The target is adenosylcobinamide kinase from Bacillales.

Target sequence: MHFVTGGAYNGKSKWVKRVYDLESEVLWLSGYQEEQPRRKDFQGKTVVLQGLDGWIQADAKKMAADAIREKWQEIIAGWRIWEKGSDERSCIIIGSDLSKGIVPMEASDRRWRDACGWVYQDVAALSSRVDIIWYGVNQRIK

Starting binder sequence: MTVPEKRESLLQALEFVRENVPTAGAYRDQIMIYSRMKREESNAELRGLTQMLIDNAKRRLAQL

In silico complex, binder last:
């Protein structure tokens, strides 16, 4: 898996599009459209899962941060299994780093920040590559 | 990262910052981050490209 992180509006999705633009079978799924991706909906050779922070934000409205982490550990393991099913498959995960910019107004925002931090550690651990995007500049850290 | 990979990344960032109109806080962040990148970079060409990003952020911050 390839994990791409960095601050909101730092150009993460644009950078991923640049790197993977020549792949004819790219499926883009967005966490900002409220639908959690189901593995049965995965198709083609490359799947981009953008807005992991958006799916976690929806969960944070109704779940404790520990429960969110446990749920997402199972989900990301399933994404890795799908990717491992073929040497031609790639799974790219994009998540906004919230550690700098959130001033929580509500308890759900605190859960959201904490859950993103934990889930991102788990995603990074399962990923073979990790990049941070700094206002258009990528830094490979794994 | 190799020098060619870093060059391509910096060239893409120069195009990215042309298209974005962020907040004053974002420009201050850019100045801080790019200044650190430049300080840690020994290659003269890459330092020059990084300086262009710093100069752009300083110029745009001054126009706000």
């Amino acid at each position: 898996m390839h994990f791409v992180t960095g601050g909101a509006y730092n150009g993460k999705s644009k950078w991923v599009k640049r790197v993977y633009d020549l792949e004819s079978e790219v499926l883009w799924l967005s966490g900002y459209q409220e639908e959690q991706p189901r593995r049965k909906d995965f198709q083609g050779k490359t799947v981009v899962l953008q807005g992991l922070d958006g799916w976690i934000q929806a969960d944070a409205k109704k779940m404790a941060a520990d429960a969110i982490r446990e749920k997402w550990q199972e989900i990301i393991a399933g994404w890795r299994i799908w990717e491992k099913g073929s040497d031609e498959r790639s799974c790219i995960i994009i998540g906004s780093d919230l550690s700098k910019g959130i001033v929580p107004m509500e308890a759900s925002d605190r859960r959201w920040r904490d859950a993103c931090g934990w889930v991102y550690q788990d995603v990074a651990a399962l990923s073979s590559r990790v990049d941070i995007i700094w206002y258009g500049v990528n830094q490979r850290i794994k | 990262m190799t020098v060619p990979e870093k060059r391509e990344s910096l060239l893409q960032a120069l195009e990215f910052v042309r298209e974005n109109v962020p907040t004053a806080g974002a420009y201050r962040d850019q100045i801080m981050i790019y200044s650190r990148m430049k300080r840690e970079e020994s290659n003269a060409e890459l330092r020059g490209l990084t300086q262009m990003l710093i100069d752009n952020a300083k110029r745009r911050l001054a126009q706000l």

Every structure and binding verdict here comes from computation, not from experiment.

Round 1 makes the edit M37F in the binder's second helix, where methionine rests against target W134 and V137. The predicted verdict is strongly beneficial. F37 meets the same two residues, so the gain probably comes from a broad, rigid ring fitting this hydrophobic patch better in the present setting. This variant becomes the running best.

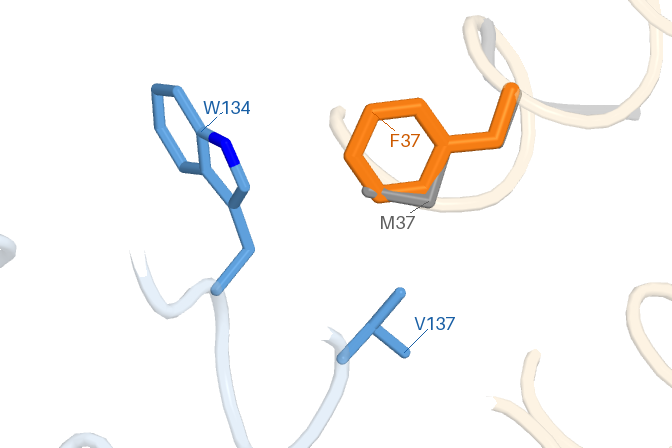
M37F beside target W134 and V137, with the old side chain in gray, the new one in orange and target residues in blue. The close-ups each come from a single predicted structure, whose polar contacts are dashed; the description keeps to bonds found in a majority of the models.

Round 2 tries P22F in a binder loop, where proline has no steady contact with the target. From what the model says, the edit likely diminishes binding a great deal. The variant has no reliable pose, and contacts do not explain the loss. Proline may help shape the turn between the first two helices.

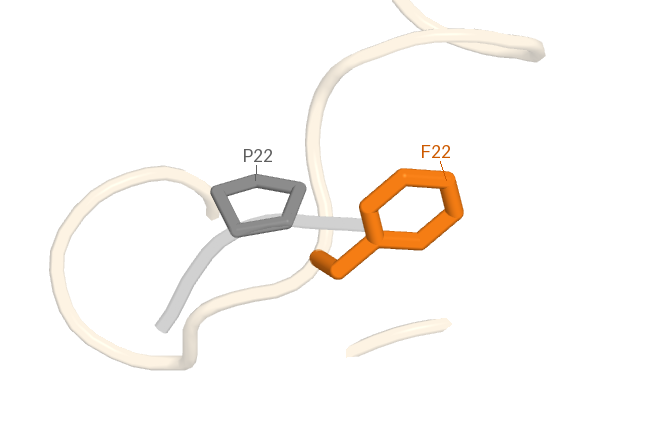
P22F laid onto the earlier design's pose, with no target residue near enough to draw.

Round 3 tests Y34F in the second helix, where tyrosine hydrogen bonds to the backbone of target Y135 and leans on V137. With Y34F in place, predicted binding falls sharply. F34 lies against target Y135 and V137 but has no hydroxyl to offer. With these neighbouring side chains, the ring's packing apparently cannot repay the lost bond.

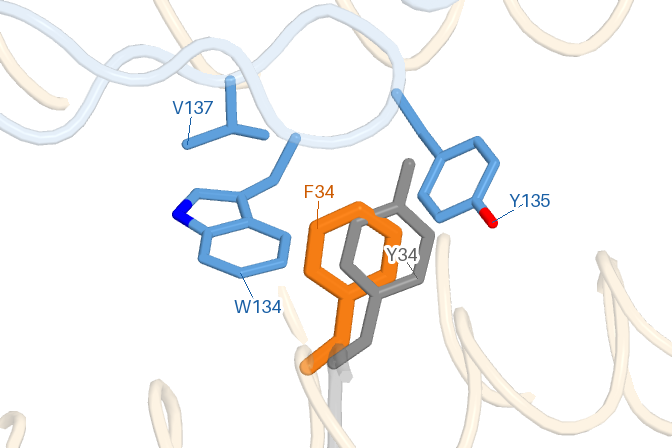
Y34F with target W134, Y135 and V137.

Round 4 makes F16Y in the first helix, where phenylalanine nestles against target loop residues N10, G11, Y135 and G136. The computed verdict is strongly detrimental. No dependable pose emerges. A ring lying close to two glycines may leave little room for an added hydroxyl, which would also be costly to bury without a partner.

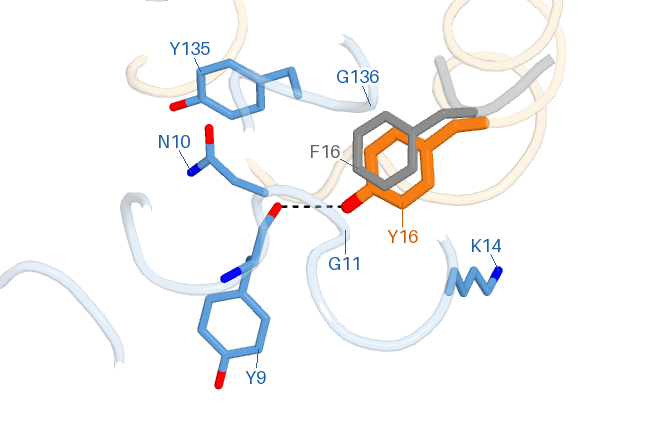
F16Y among target Y9, N10, G11, K14, Y135 and G136.

Round 5 combines M1Q, E8R, A13G and F16Y. Binder M1 touches target R140, E8 forms a salt bridge with target R18, A13 sits against target G136 and V137, and F16 covers the target's two loops. The model suggests that this set greatly weakens binding, and it cannot place the binder with confidence. F16Y was harmful alone and could be enough, while R8 may repel target R18, but the effects cannot be separated.

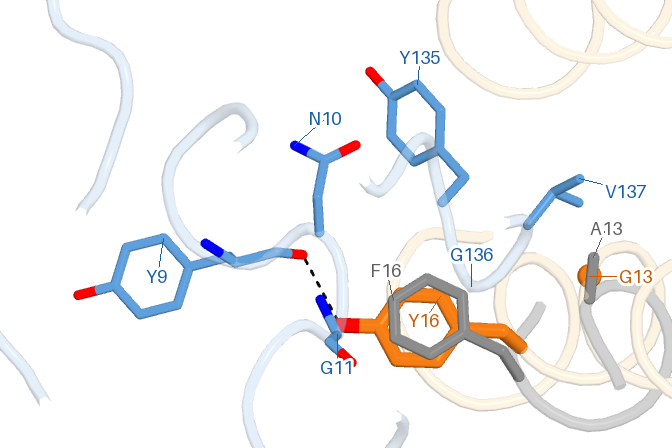
F16Y and A13G with target Y9, N10, G11, Y135, G136 and V137.

Round 6 tries A13M, enlarging the first-helix residue whose methyl group meets target G136 and V137. With methionine there, expected binding drops steeply. The complex has no convincing arrangement, probably because the helix passes too close to the target to accommodate a long side chain.

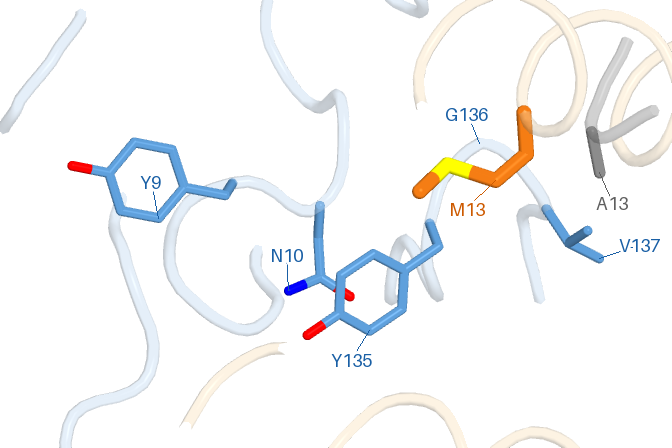
A13M with target Y9, N10, Y135, G136 and V137.

Round 7 makes L53G in the third helix, where leucine only grazes target V137. The variant is predicted to be strongly detrimental, and its pose is uncertain. So slight a contact hardly explains the result. More plausibly, glycine weakens the helix and removes hydrophobic bulk that supports the binder's fold.

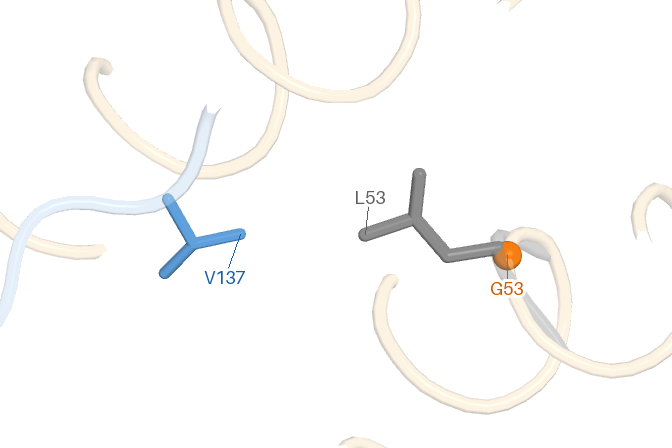
L53G laid onto the earlier design's pose, near target V137.

Round 8 tests F16K, replacing the ring that covers target N10, G11, Y135 and G136. According to the model, the edit likely cuts binding severely. No trustworthy pose remains. Lysine gives up the flat surface and brings a charge, and together with F16Y it suggests that this site prefers a wholly nonpolar ring.

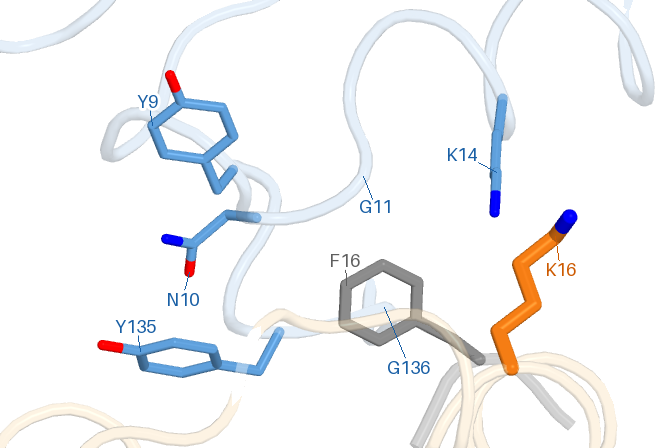
F16K laid onto the earlier design's pose, among target Y9, N10, G11, K14, Y135 and G136.

Round 9 makes D29N in the second helix. The aspartate forms a salt bridge with target K100, and both touches and hydrogen bonds to target Y135. With D29N in place, modelled binding falls far below the running best, and the binder's placement is unresolved. Asparagine is nearly the same size, which points to the negative charge, useful both for attracting lysine and for accepting a strong hydrogen bond.

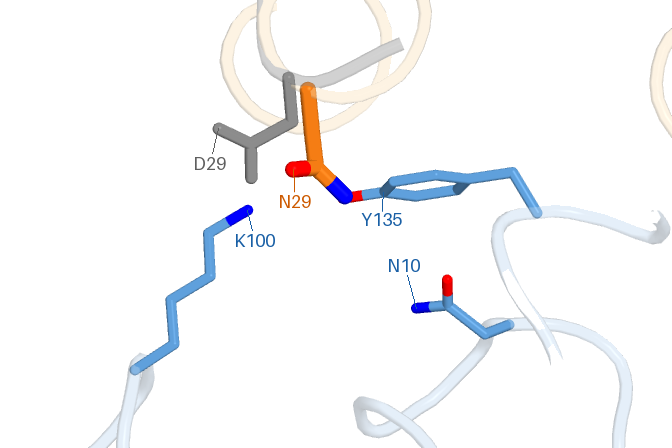
D29N laid onto the earlier design's pose, with target N10, K100 and Y135.

Round 10 tries I33P in the second helix, where isoleucine lies against target W134 and Y135. The computed verdict is heavily detrimental, with no reliable pose. Proline lacks the backbone NH that a helix needs, so it probably distorts this binding helix as well as removing a hydrophobic contact.

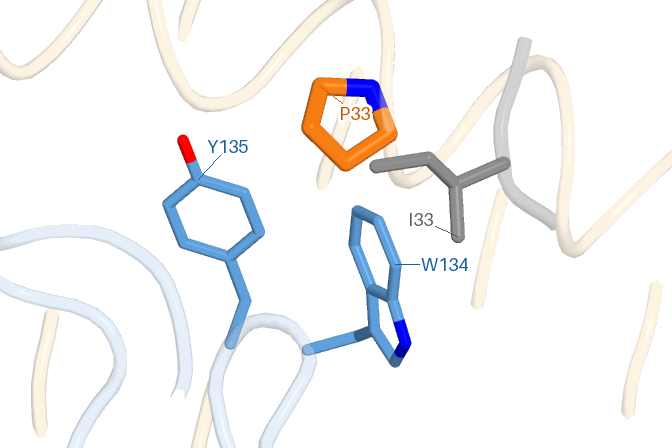
I33P beside target W134 and Y135.

Round 11 combines A13G, E19D, Y34F and F37M. Binder A13 meets target G136 and V137, and E19 forms a salt bridge with target K14. Binder Y34 bonds to the backbone of target Y135 and touches V137, while F37 rests on target W134 and V137. From what the model says, the combination likely enhances binding.

Binder G13 now only brushes target Y135, G136 and V137, and D19 scarcely reaches target K14. F34 contacts target W134, Y135 and V137, M37 keeps the partners F37 had, and binder I33 loses its contact with target Y135. Y34F was harmful alone and F37M reverses an earlier gain, so these positions appear to depend on their surroundings. Less bulk at 13 and 37 may let F34 settle differently, though no single edit can take the credit. All four carry forward in the new running best.

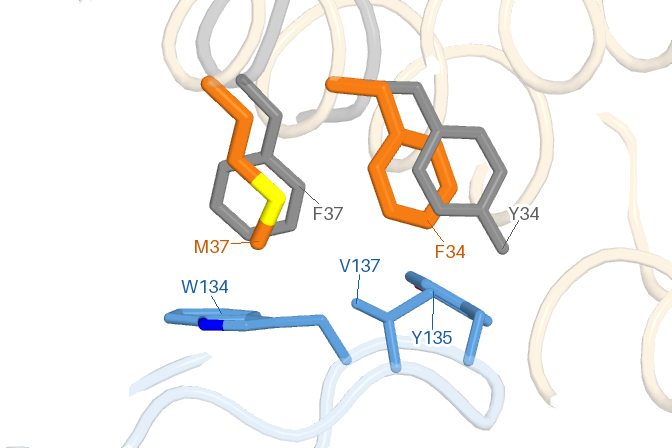
Y34F and F37M with target W134, Y135 and V137.

Round 12 brings together E8Y, F16W, Q30N and M37Q. Binder E8 now only skims target R18, F16 covers the target's two loops, Q30 leans on target Y135, and M37 meets target W134 and V137. With these edits in place, predicted binding falls sharply, and no pose is convincing. Tryptophan may be too large at 16 and glutamine too polar at 37, but neither is tested alone.

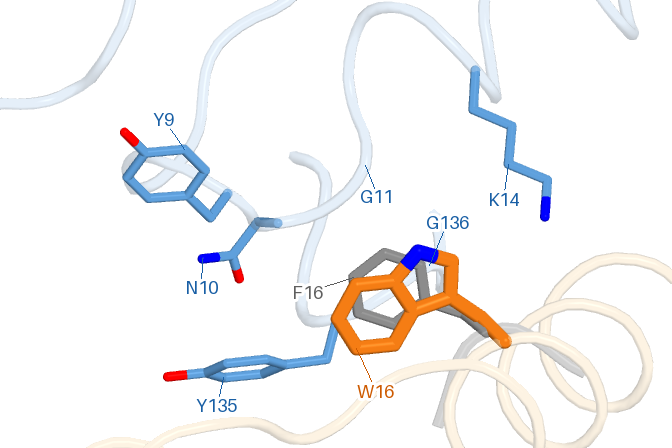
F16W laid onto the earlier design's pose, among target Y9, N10, G11, K14, Y135 and G136.

Round 13 combines S9L, Q12Y, F16Y and I33K. Binder S9 hydrogen bonds to the backbone and side chain of target N138, Q12 touches target R18, F16 lies on the target's loops, and I33 meets target W134. The predicted verdict is strongly detrimental, and the bound arrangement is uncertain. F16Y is again a suspect. Leucine also cannot make serine's side-chain hydrogen bonds, and lysine puts a charge into a hydrophobic contact, so several edits may contribute.

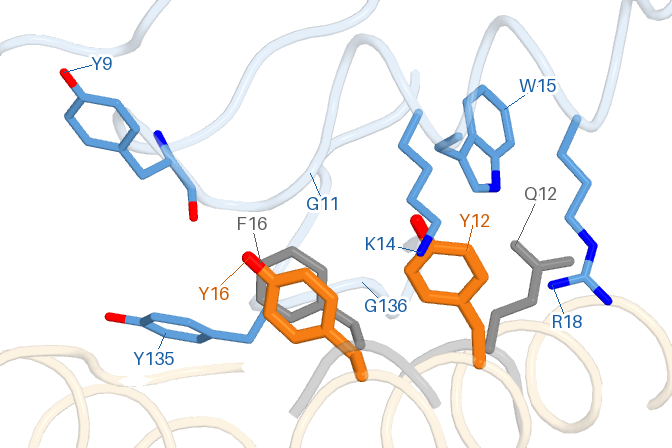
F16Y and Q12Y laid onto the earlier design's pose, with target Y9, G11, K14, W15, R18, Y135 and G136.

Round 14 makes A26Y in the second helix, where alanine lightly touches target Y135. The model indicates that the edit likely diminishes binding by a wide margin. It offers no dependable pose, but a large ring here may crowd target Y135, which binder D29 and Q30 also engage.

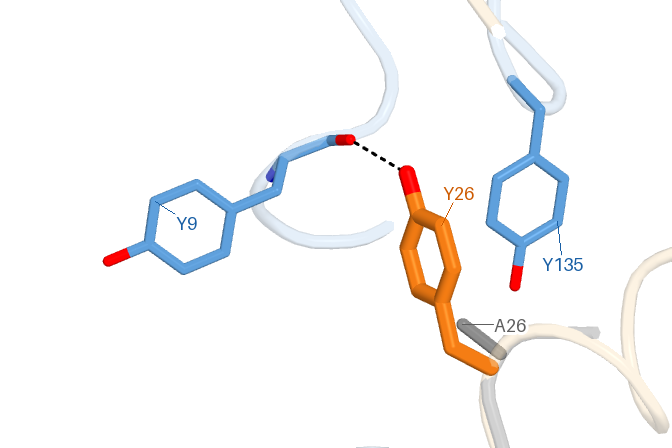
A26Y near target Y9 and Y135.

Round 15 tries Q12F in the first helix, where glutamine lies against target R18. With Q12F in place, predicted binding rises. F12 keeps that contact and adds target K14, W15 and G136. The ring probably suits a surface formed by tryptophan and the nonpolar stretches of lysine and arginine. The edit joins the running best.

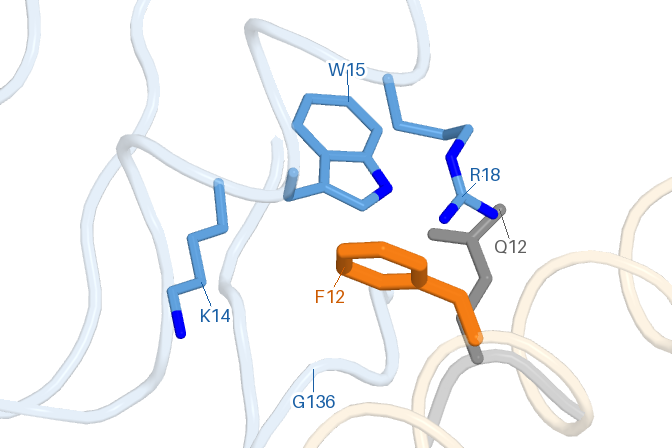
Q12F with target K14, W15, R18 and G136.

Round 16 tests E15R in the first helix, where glutamate forms a salt bridge with target R18. The computed verdict is strongly detrimental, and the binder cannot be placed reliably. Reversing the charge probably turns an attraction into repulsion between two arginines.

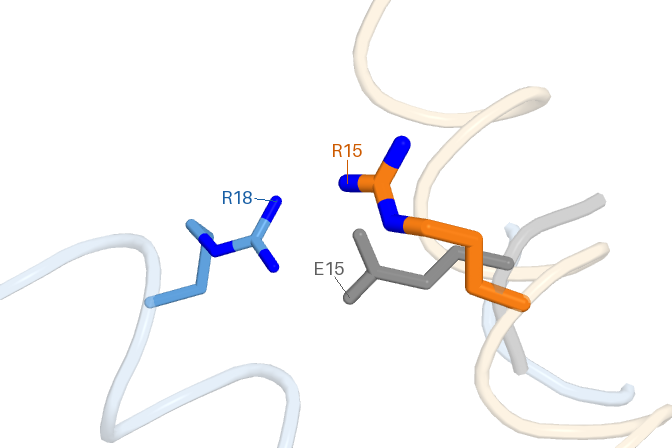
E15R laid onto the earlier design's pose, beside target R18.

The best design overall is the round 15 variant, which is predicted to bind far better than the start and has a confidently modelled interface. It carries Q12F, A13G, E19D and Y34F, with position 37 back at methionine.

Final binder sequence: MTVPEKRESLLFGLEFVRDNVPTAGAYRDQIMIFSRMKREESNAELRGLTQMLIDNAKRRLAQL

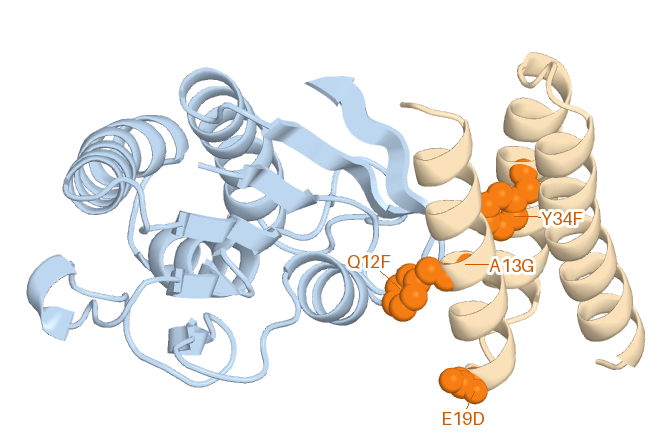
The whole final complex, with the target in pale blue, the binder in pale orange and side chains that differ from the start as orange spheres.

The predictions favor a binder whose first two helices cover target W134 through V137 with closely fitted, mostly nonpolar side chains. Binder position 16 does best with phenylalanine against the target's loops, and phenylalanine at 12 extends the interface onto target K14, W15 and R18. Binder L10, I33, F34 and M37 supply the neighbouring hydrophobic contacts. Positions 13, 19, 34 and 37 are best treated as a set, since G13, D19, F34 and M37 are favored together, whereas single comparisons alongside A13 and E19 favor Y34 and F37.

Around that patch, the predictions favor acidic residues at binder 15 and 29, facing target R18 and Y135 respectively. The best design also keeps S9 bonded to target N138 and Q30 against target Y135, though neither is tested alone. The changes to avoid are bulk at binder 13 or 26, a hydroxyl or positive charge at 16, loss of the negative charge at 15 or 29, and edits likely to disturb the fold, such as I33P, L53G and P22F.